Interviewer: What is the target, and where does the binder sit?

Designer: It is coenzyme PQQ synthesis protein D from Alphaproteobacteria. The binder, a nanobody, covers a mostly helical surface and an adjoining strand.

Interviewer: The target sequence is: MLSTDIPCLPRGVRLHHDRIRNAWVLLAPERAITLDAVGHAILNEVDGARSFGEITSVLADRYDAPQDQIQKDSAGFLDALRSRRFLDVSE

The starting nanobody is: QLQLVESGGGLVQAGGSLRLSCTASGSTASMGWFRQGPGKEREFVAYIRIRYGTKYYADSVKGRFTISRDNAKNTLYLQMNSLKSEDTAVYYCAAVTSIIQTYTVWGKGTRVTVSS

Modelled complex:
């Protein structure tokens, strides 16, 4: 994931709050991923318009955390979702 | 099967401090604390992503609560300072074993009561 990459959710993929399990889930037509609290926070900033650099700046400010830690954590998470086709990326 | 055991809850006067502990029976990718106050939904308090040690806090606890982890003891801590009556809740430890395709494991909770 590069700072200029623009992540977005593919068609049919959405965030969903599973109130029975008290968990956020990334849903696709035939599969799902349960998210931890940080995975939900990252994906909540993914809108198909902001770059990865912009998203990580918002998260770093919100959590008052070192930029490089937020970037590494977010990149690893989003790249893993991309490889599983839960996330699209444009440049 | 991953199990979480919390301890450290109790009764404390406003302005006081408590330290919560949570010991995990196995490896975790992230751990954190959630709480549920009377008549409220469970809410996020603090979280650690283990790989890089990144810490996340809810706005309501920033500057007062500190999350930390003892890797050797596989134990998560929440140091709660300057406690307020609105901090009264059952505090739950939560963990996941992977940040992708996870299930969240919850502890049974430990009760914190802050008297005014």
């Amino acid at each position: 994931m590069l700072s200029t990459d623009i992540p977005c959710l593919p068609r049919g993929v959405r965030l969903h709050h599973d109130r029975i399990r008290n968990a956020w889930v990334l849903l696709a037509p035939e599969r799902a991923i349960t998210l931890d609290a940080v995975g939900h926070a990252i994906l909540n900033e993914v809108d198909g318009a902001r770059s990865f650099g912009e998203i990580t700046s918002v998260l770093a400010d919100r959590y008052d955390a070192p930029q490089d830690q937020i970037q590494k954590d977010s990149a690893g998470f989003l790249d893993a979702l991309r490889s599983r086709r839960f996330l699209d990326v444009s440049e | 099967q991953l199990q979480l055991v919390e301890s450290g809850g109790g009764l404390v006067q406003a302005g006081g401090s408590l330290r919560l502990s949570c010991t995990a029976s196995g490896s975790t990718a992230s751990m954190g604390w959630f709480r549920q106050g009377p008549g409220k939904e469970r809410e996020f308090v603090a979280y650690i992503r283990i790989r890089y040690g990144t810490k996340y806090y809810a706005d309501s606890v920033k500057g007062r609560f500190t999350i930390s982890r003892d890797n050797a003891k596989n134990t998560l801590y929440l140091q709660m300072n300057s406690l307020k009556s609105e901090d009264t809740a059952v505090y739950y430890c939560a963990a996941v074993t992977s940040i992708i395709q996870t299930y969240t494991v919850w502890g049974k909770g430990t009760r914190v009561t802050v008297s005014s």

How are its variants compared?

Designer: Each is compared with the template, the best design so far. All structures, and all gains or losses in binding, are computed rather than measured. Numbering runs sequentially along each chain, without an antibody scheme.

Interviewer: Does the nanobody mutation Y47K weaken or strengthen its grip?

Designer: It weakens the predicted grip. Y47, just before CDR2, rests against target D36 and V38. The lysine design has no reliable pose, which suggests that a positive charge near D36 cannot replace the ring.

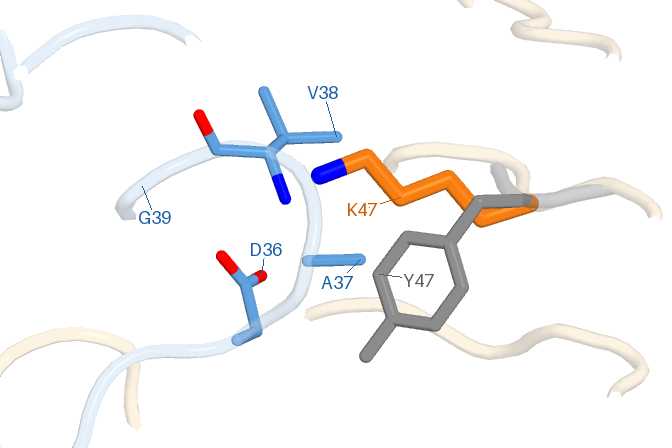
Y47K overlaid on the template's pose near target D36 and V38, with the old side chain gray, the new one orange and target residues blue. Here and below, any dashes link polar atoms that lie close in one sampled model; the text counts only contacts that most of the models share.

Interviewer: Should I expect Y47R with Y56R to leave binding intact, or change it?

Designer: Expect a change for the worse. Both tyrosines touch target V38, and Y56 also meets Y63 and I70 and hydrogen-bonds to D73. The arginines cannot be placed reliably, and may suit this largely hydrophobic patch poorly.

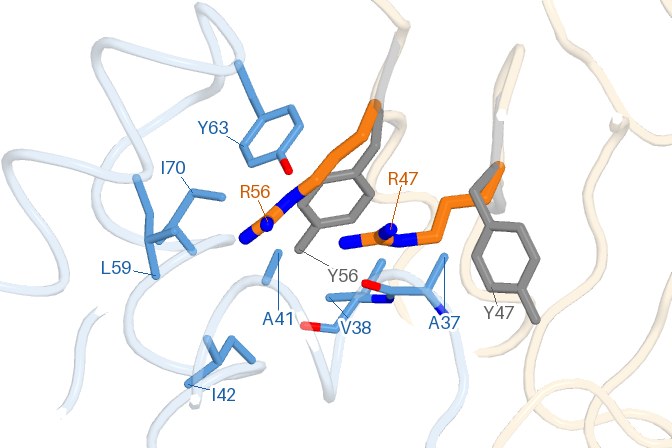
Y47R and Y56R overlaid on the template's pose near target V38, Y63 and I70.

Interviewer: Does T102S with Y103D bring stronger binding?

Designer: Yes, far stronger in the prediction, and this becomes the template. In CDR3, T102 makes a backbone hydrogen bond to target T34, which S102 only grazes. Y103 has no steady contact, whereas D103 forms a salt bridge with target R21 and hydrogen-bonds to T34. Those bonds may help, but neither mutation is tested alone.

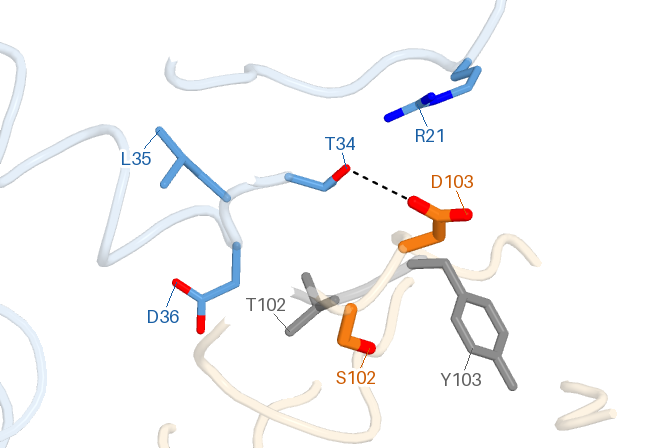
T102S and Y103D with target R21 and T34.

Interviewer: Is the design with S30D and Y52K a stronger binder or a weaker one?

Designer: A far weaker one, as modelled, with no dependable pose. In the template, S30 hydrogen-bonds to target D36, and Y52 lies against target K72 and D73. Each mutation could bring like charges together.

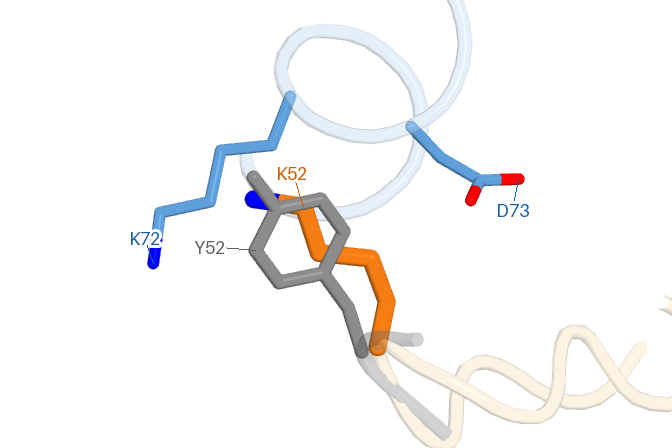
Y52K overlaid on the template's pose near target K72 and D73.

Interviewer: Do I50G and D103Y together loosen or tighten the grip?

Designer: They tighten the predicted grip, and both are kept. I50 has no steady contact, while G50 brushes target D73. Y103 gives up the salt bridge but hydrogen-bonds to target R21 and packs against R21, A23 and T34. Target D36 also exchanges its hydrogen bond with binder S30 for one with Y47. Glycine may let the interface resettle, though the credit cannot be divided.

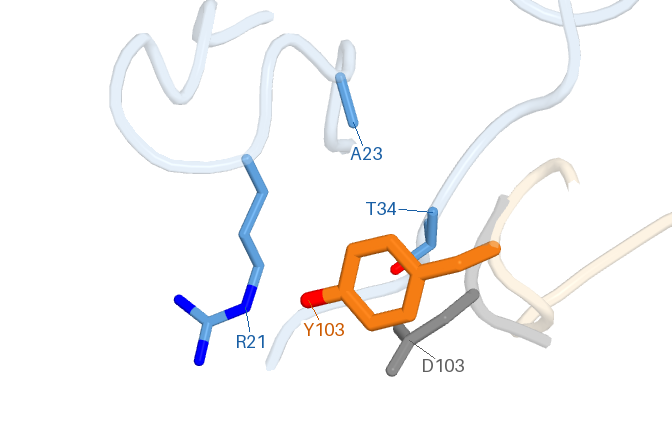
D103Y with target R21, A23 and T34.

Interviewer: Should K55V preserve binding or alter it?

Designer: It alters computed binding, much for the worse. K55 only skims target A65, and valine skims A65 and Q69, which explains little. The effect may be indirect, since binder F44, Y56 and I99 lose packing against target V38, D73 and F77, respectively.

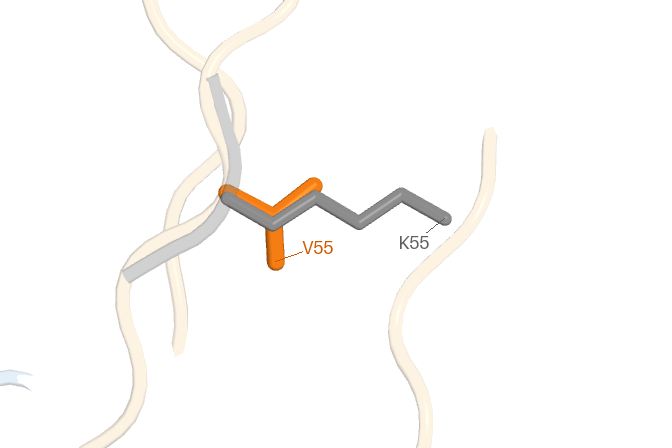
K55V, with no target residue near enough to draw.

Interviewer: Does Y56V give stronger binding than the template?

Designer: No, predicted binding falls sharply, and the pose is uncertain. Valine is probably too short to span target V38, Y63 and I70 as tyrosine does, and it has no hydroxyl to offer D73.

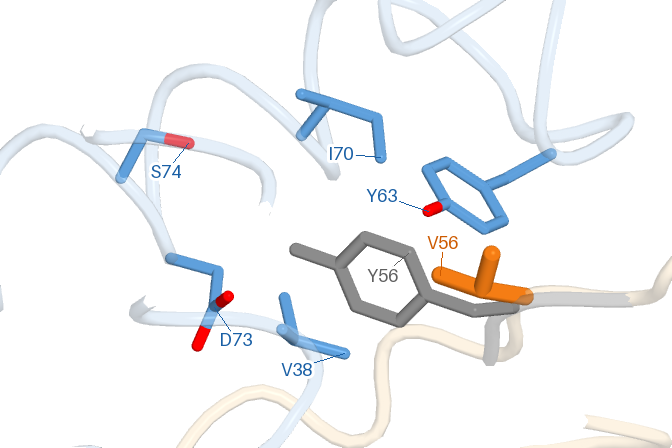
Y56V overlaid on the template's pose near target V38, Y63, I70 and D73.

Interviewer: Which describes R49T with Y103Q, a stronger binder or a weaker one?

Designer: A much weaker one is predicted, without a settled pose. Binder R49 forms salt bridges with target D36 and D73 and touches V38 and F77. Short, neutral threonine cannot make those bridges, and glutamine lacks the ring that Y103 lays against the target. Either loss could matter.

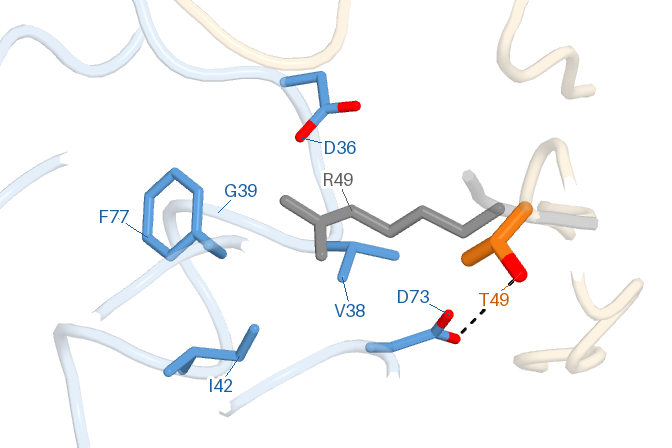
R49T with target D36, V38, D73 and F77.

Interviewer: Does Y52D weaken or strengthen the hold?

Designer: It greatly weakens the modelled hold. Y52 leans on target K72, and aspartate finds no reliable placement. Although it could attract that lysine, it removes the ring and may be repelled by neighboring D73.

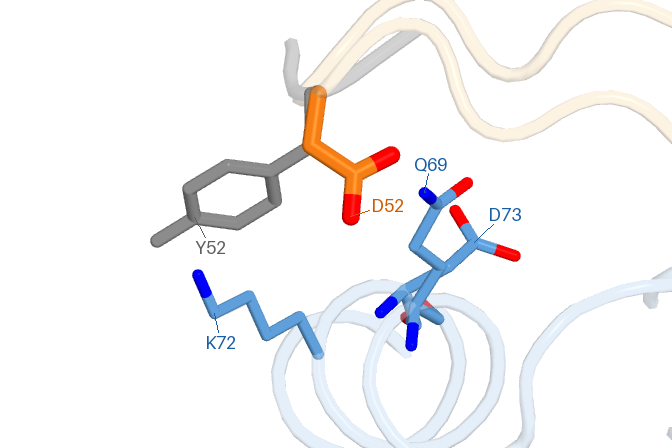
Y52D overlaid on the template's pose near target Q69, K72 and D73.

Interviewer: Should I expect R49L to leave binding intact?

Designer: Expect a large drop, with no trustworthy pose. Leucine keeps hydrophobic bulk but cannot pair with target D36 and D73, so arginine's charge and reach both seem useful.

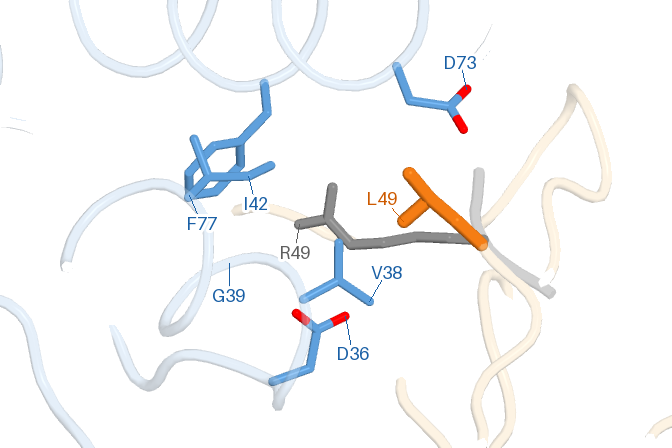
R49L with target D36, V38, D73 and F77.

Interviewer: Does Y47F with I99F improve binding?

Designer: No, computed binding is far weaker, and neither new ring is placed with confidence. Y47F removes the hydroxyl that can bond to target D36, while I99F enlarges a side chain already against target F77. The lost bond, crowding or both could be responsible.

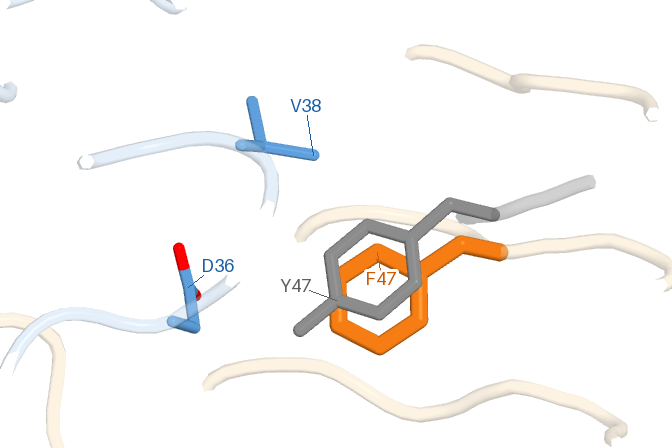
Y47F with target D36 and V38.

Interviewer: Is the T54Y design stronger or weaker than the template?

Designer: Far weaker, by prediction. T54 hydrogen-bonds to the backbone of target Q69 and nestles against Q69, I70 and D73. Tyrosine reaches K72 but loses that bond and the I70 contact. Binder Y52 also loses its contact with target K72, suggesting that the larger ring displaces it.

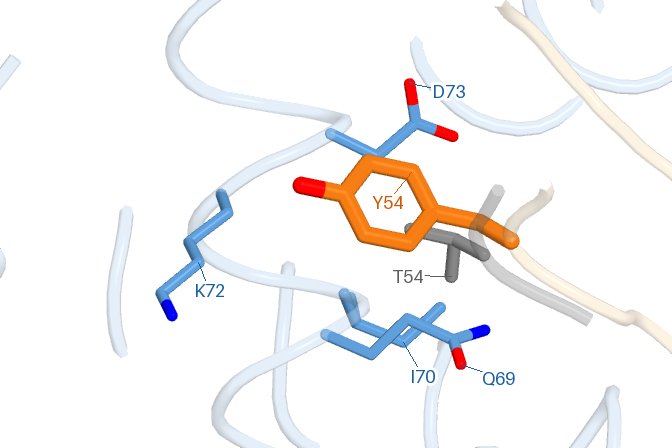
T54Y with target Q69, I70, K72 and D73.

Interviewer: Does Q101D loosen or tighten the grip?

Designer: It tightens the modelled grip and joins the template. Both residues touch target I33 and pair backbone to backbone with T34. Aspartate trades a hydrogen bond to the backbone of A32 for another to that of T34, so the shorter side chain may fit this strand better.

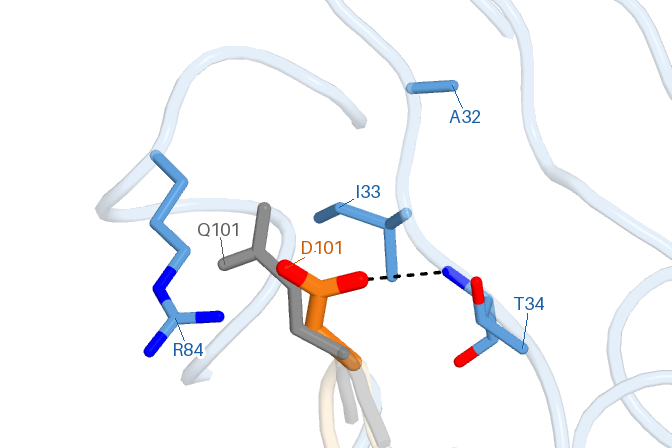
Q101D with target A32, I33, T34 and R84.

Interviewer: Should K55D with D101Y leave binding as it is, or change it?

Designer: Predicted binding becomes far worse, and no clear pose emerges. K55D reverses a charge at the fringe of target Y63 and A65, while D101Y puts a bulky ring where aspartate bonds to T34. Their effects cannot be separated.

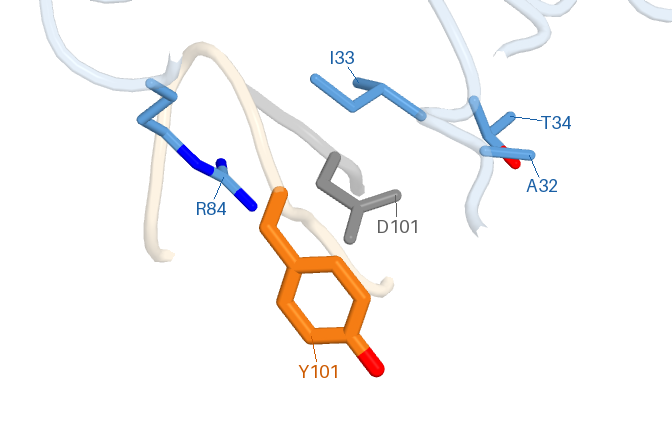
D101Y with target A32, I33, T34 and R84.

Interviewer: Does R49Y with Y103D produce stronger binding?

Designer: No, modelled binding weakens greatly. Y49 lies against target D36, V38 and D73, but both salt bridges disappear, as does binder Y56's hydrogen bond to D73. D103 regains its bridge to target R21 while shedding the ring's packing, and that bridge apparently cannot offset the losses.

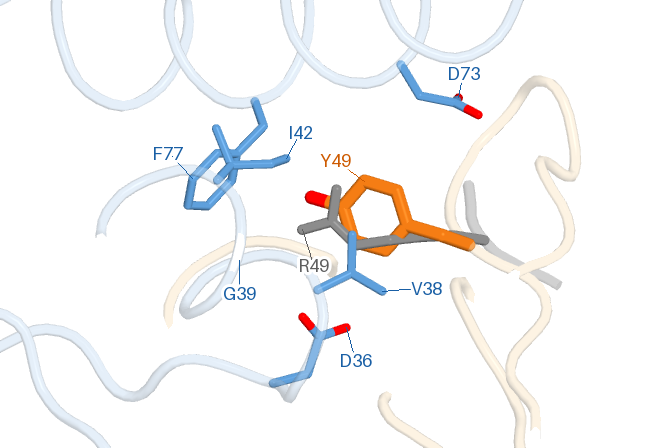
R49Y with target D36, V38 and D73.

Interviewer: Do T54L and D101I make a stronger binder or a weaker one?

Designer: A far weaker one in the prediction, with an unresolved pose. T54 and D101 hydrogen-bond to the target backbone at Q69 and T34. Hydrocarbon side chains cannot do that, which plausibly costs binding at either site.

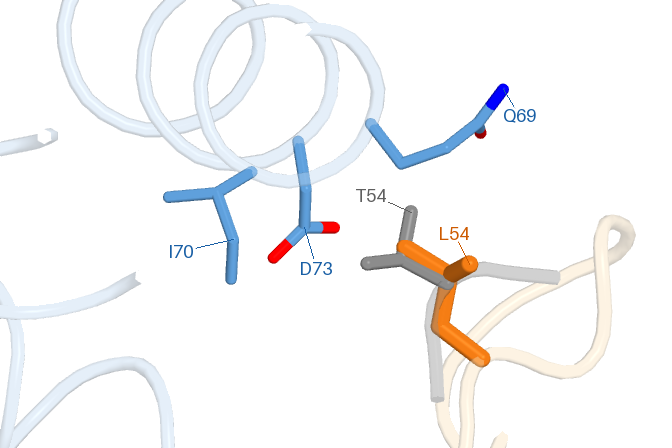
T54L with target Q69, I70 and D73.

Interviewer: Which design ranks best overall?

Designer: The one carrying I50G, Q101D and T102S. It is predicted to bind far better than the start, with a confidently modelled interface. Its sequence is: QLQLVESGGGLVQAGGSLRLSCTASGSTASMGWFRQGPGKEREFVAYIRGRYGTKYYADSVKGRFTISRDNAKNTLYLQMNSLKSEDTAVYYCAAVTSIIDSYTVWGKGTRVTVSS

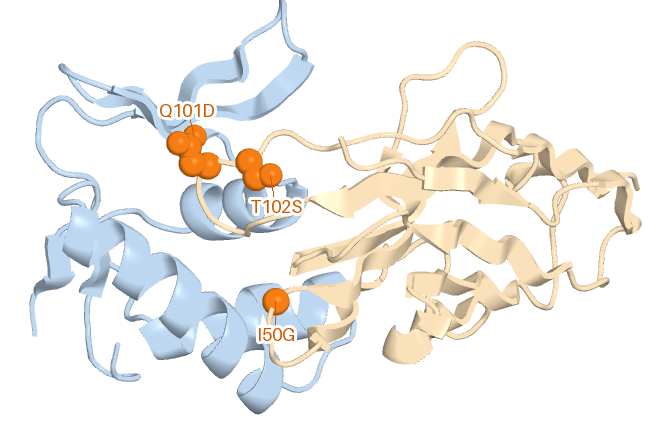
The whole final complex, with the target pale blue, the binder pale orange and side chains that differ from the start as orange spheres.

Interviewer: What does this target want from a binder?

Designer: The predictions favor arginine at binder position 49, bridging target D36 and D73, with tyrosines at 47 and 56 that hydrogen-bond to those acids and cover V38. Nearby they favor Y52 against target K72, small polar T54 at the backbone of target Q69, and K55 despite its sparse contacts.

In CDR3, I99 and I100 cover the hydrophobic patch around target F77, D101 bonds to the strand at target T34, and Y103 meets target R21. G50 and S102 belong to the favored design, though neither is assessed alone.

The predictions disfavor a neutral residue at 49, charged replacements for the tyrosines at 47, 52 and 56, and bulky or hydrophobic side chains at 54 and probably 101.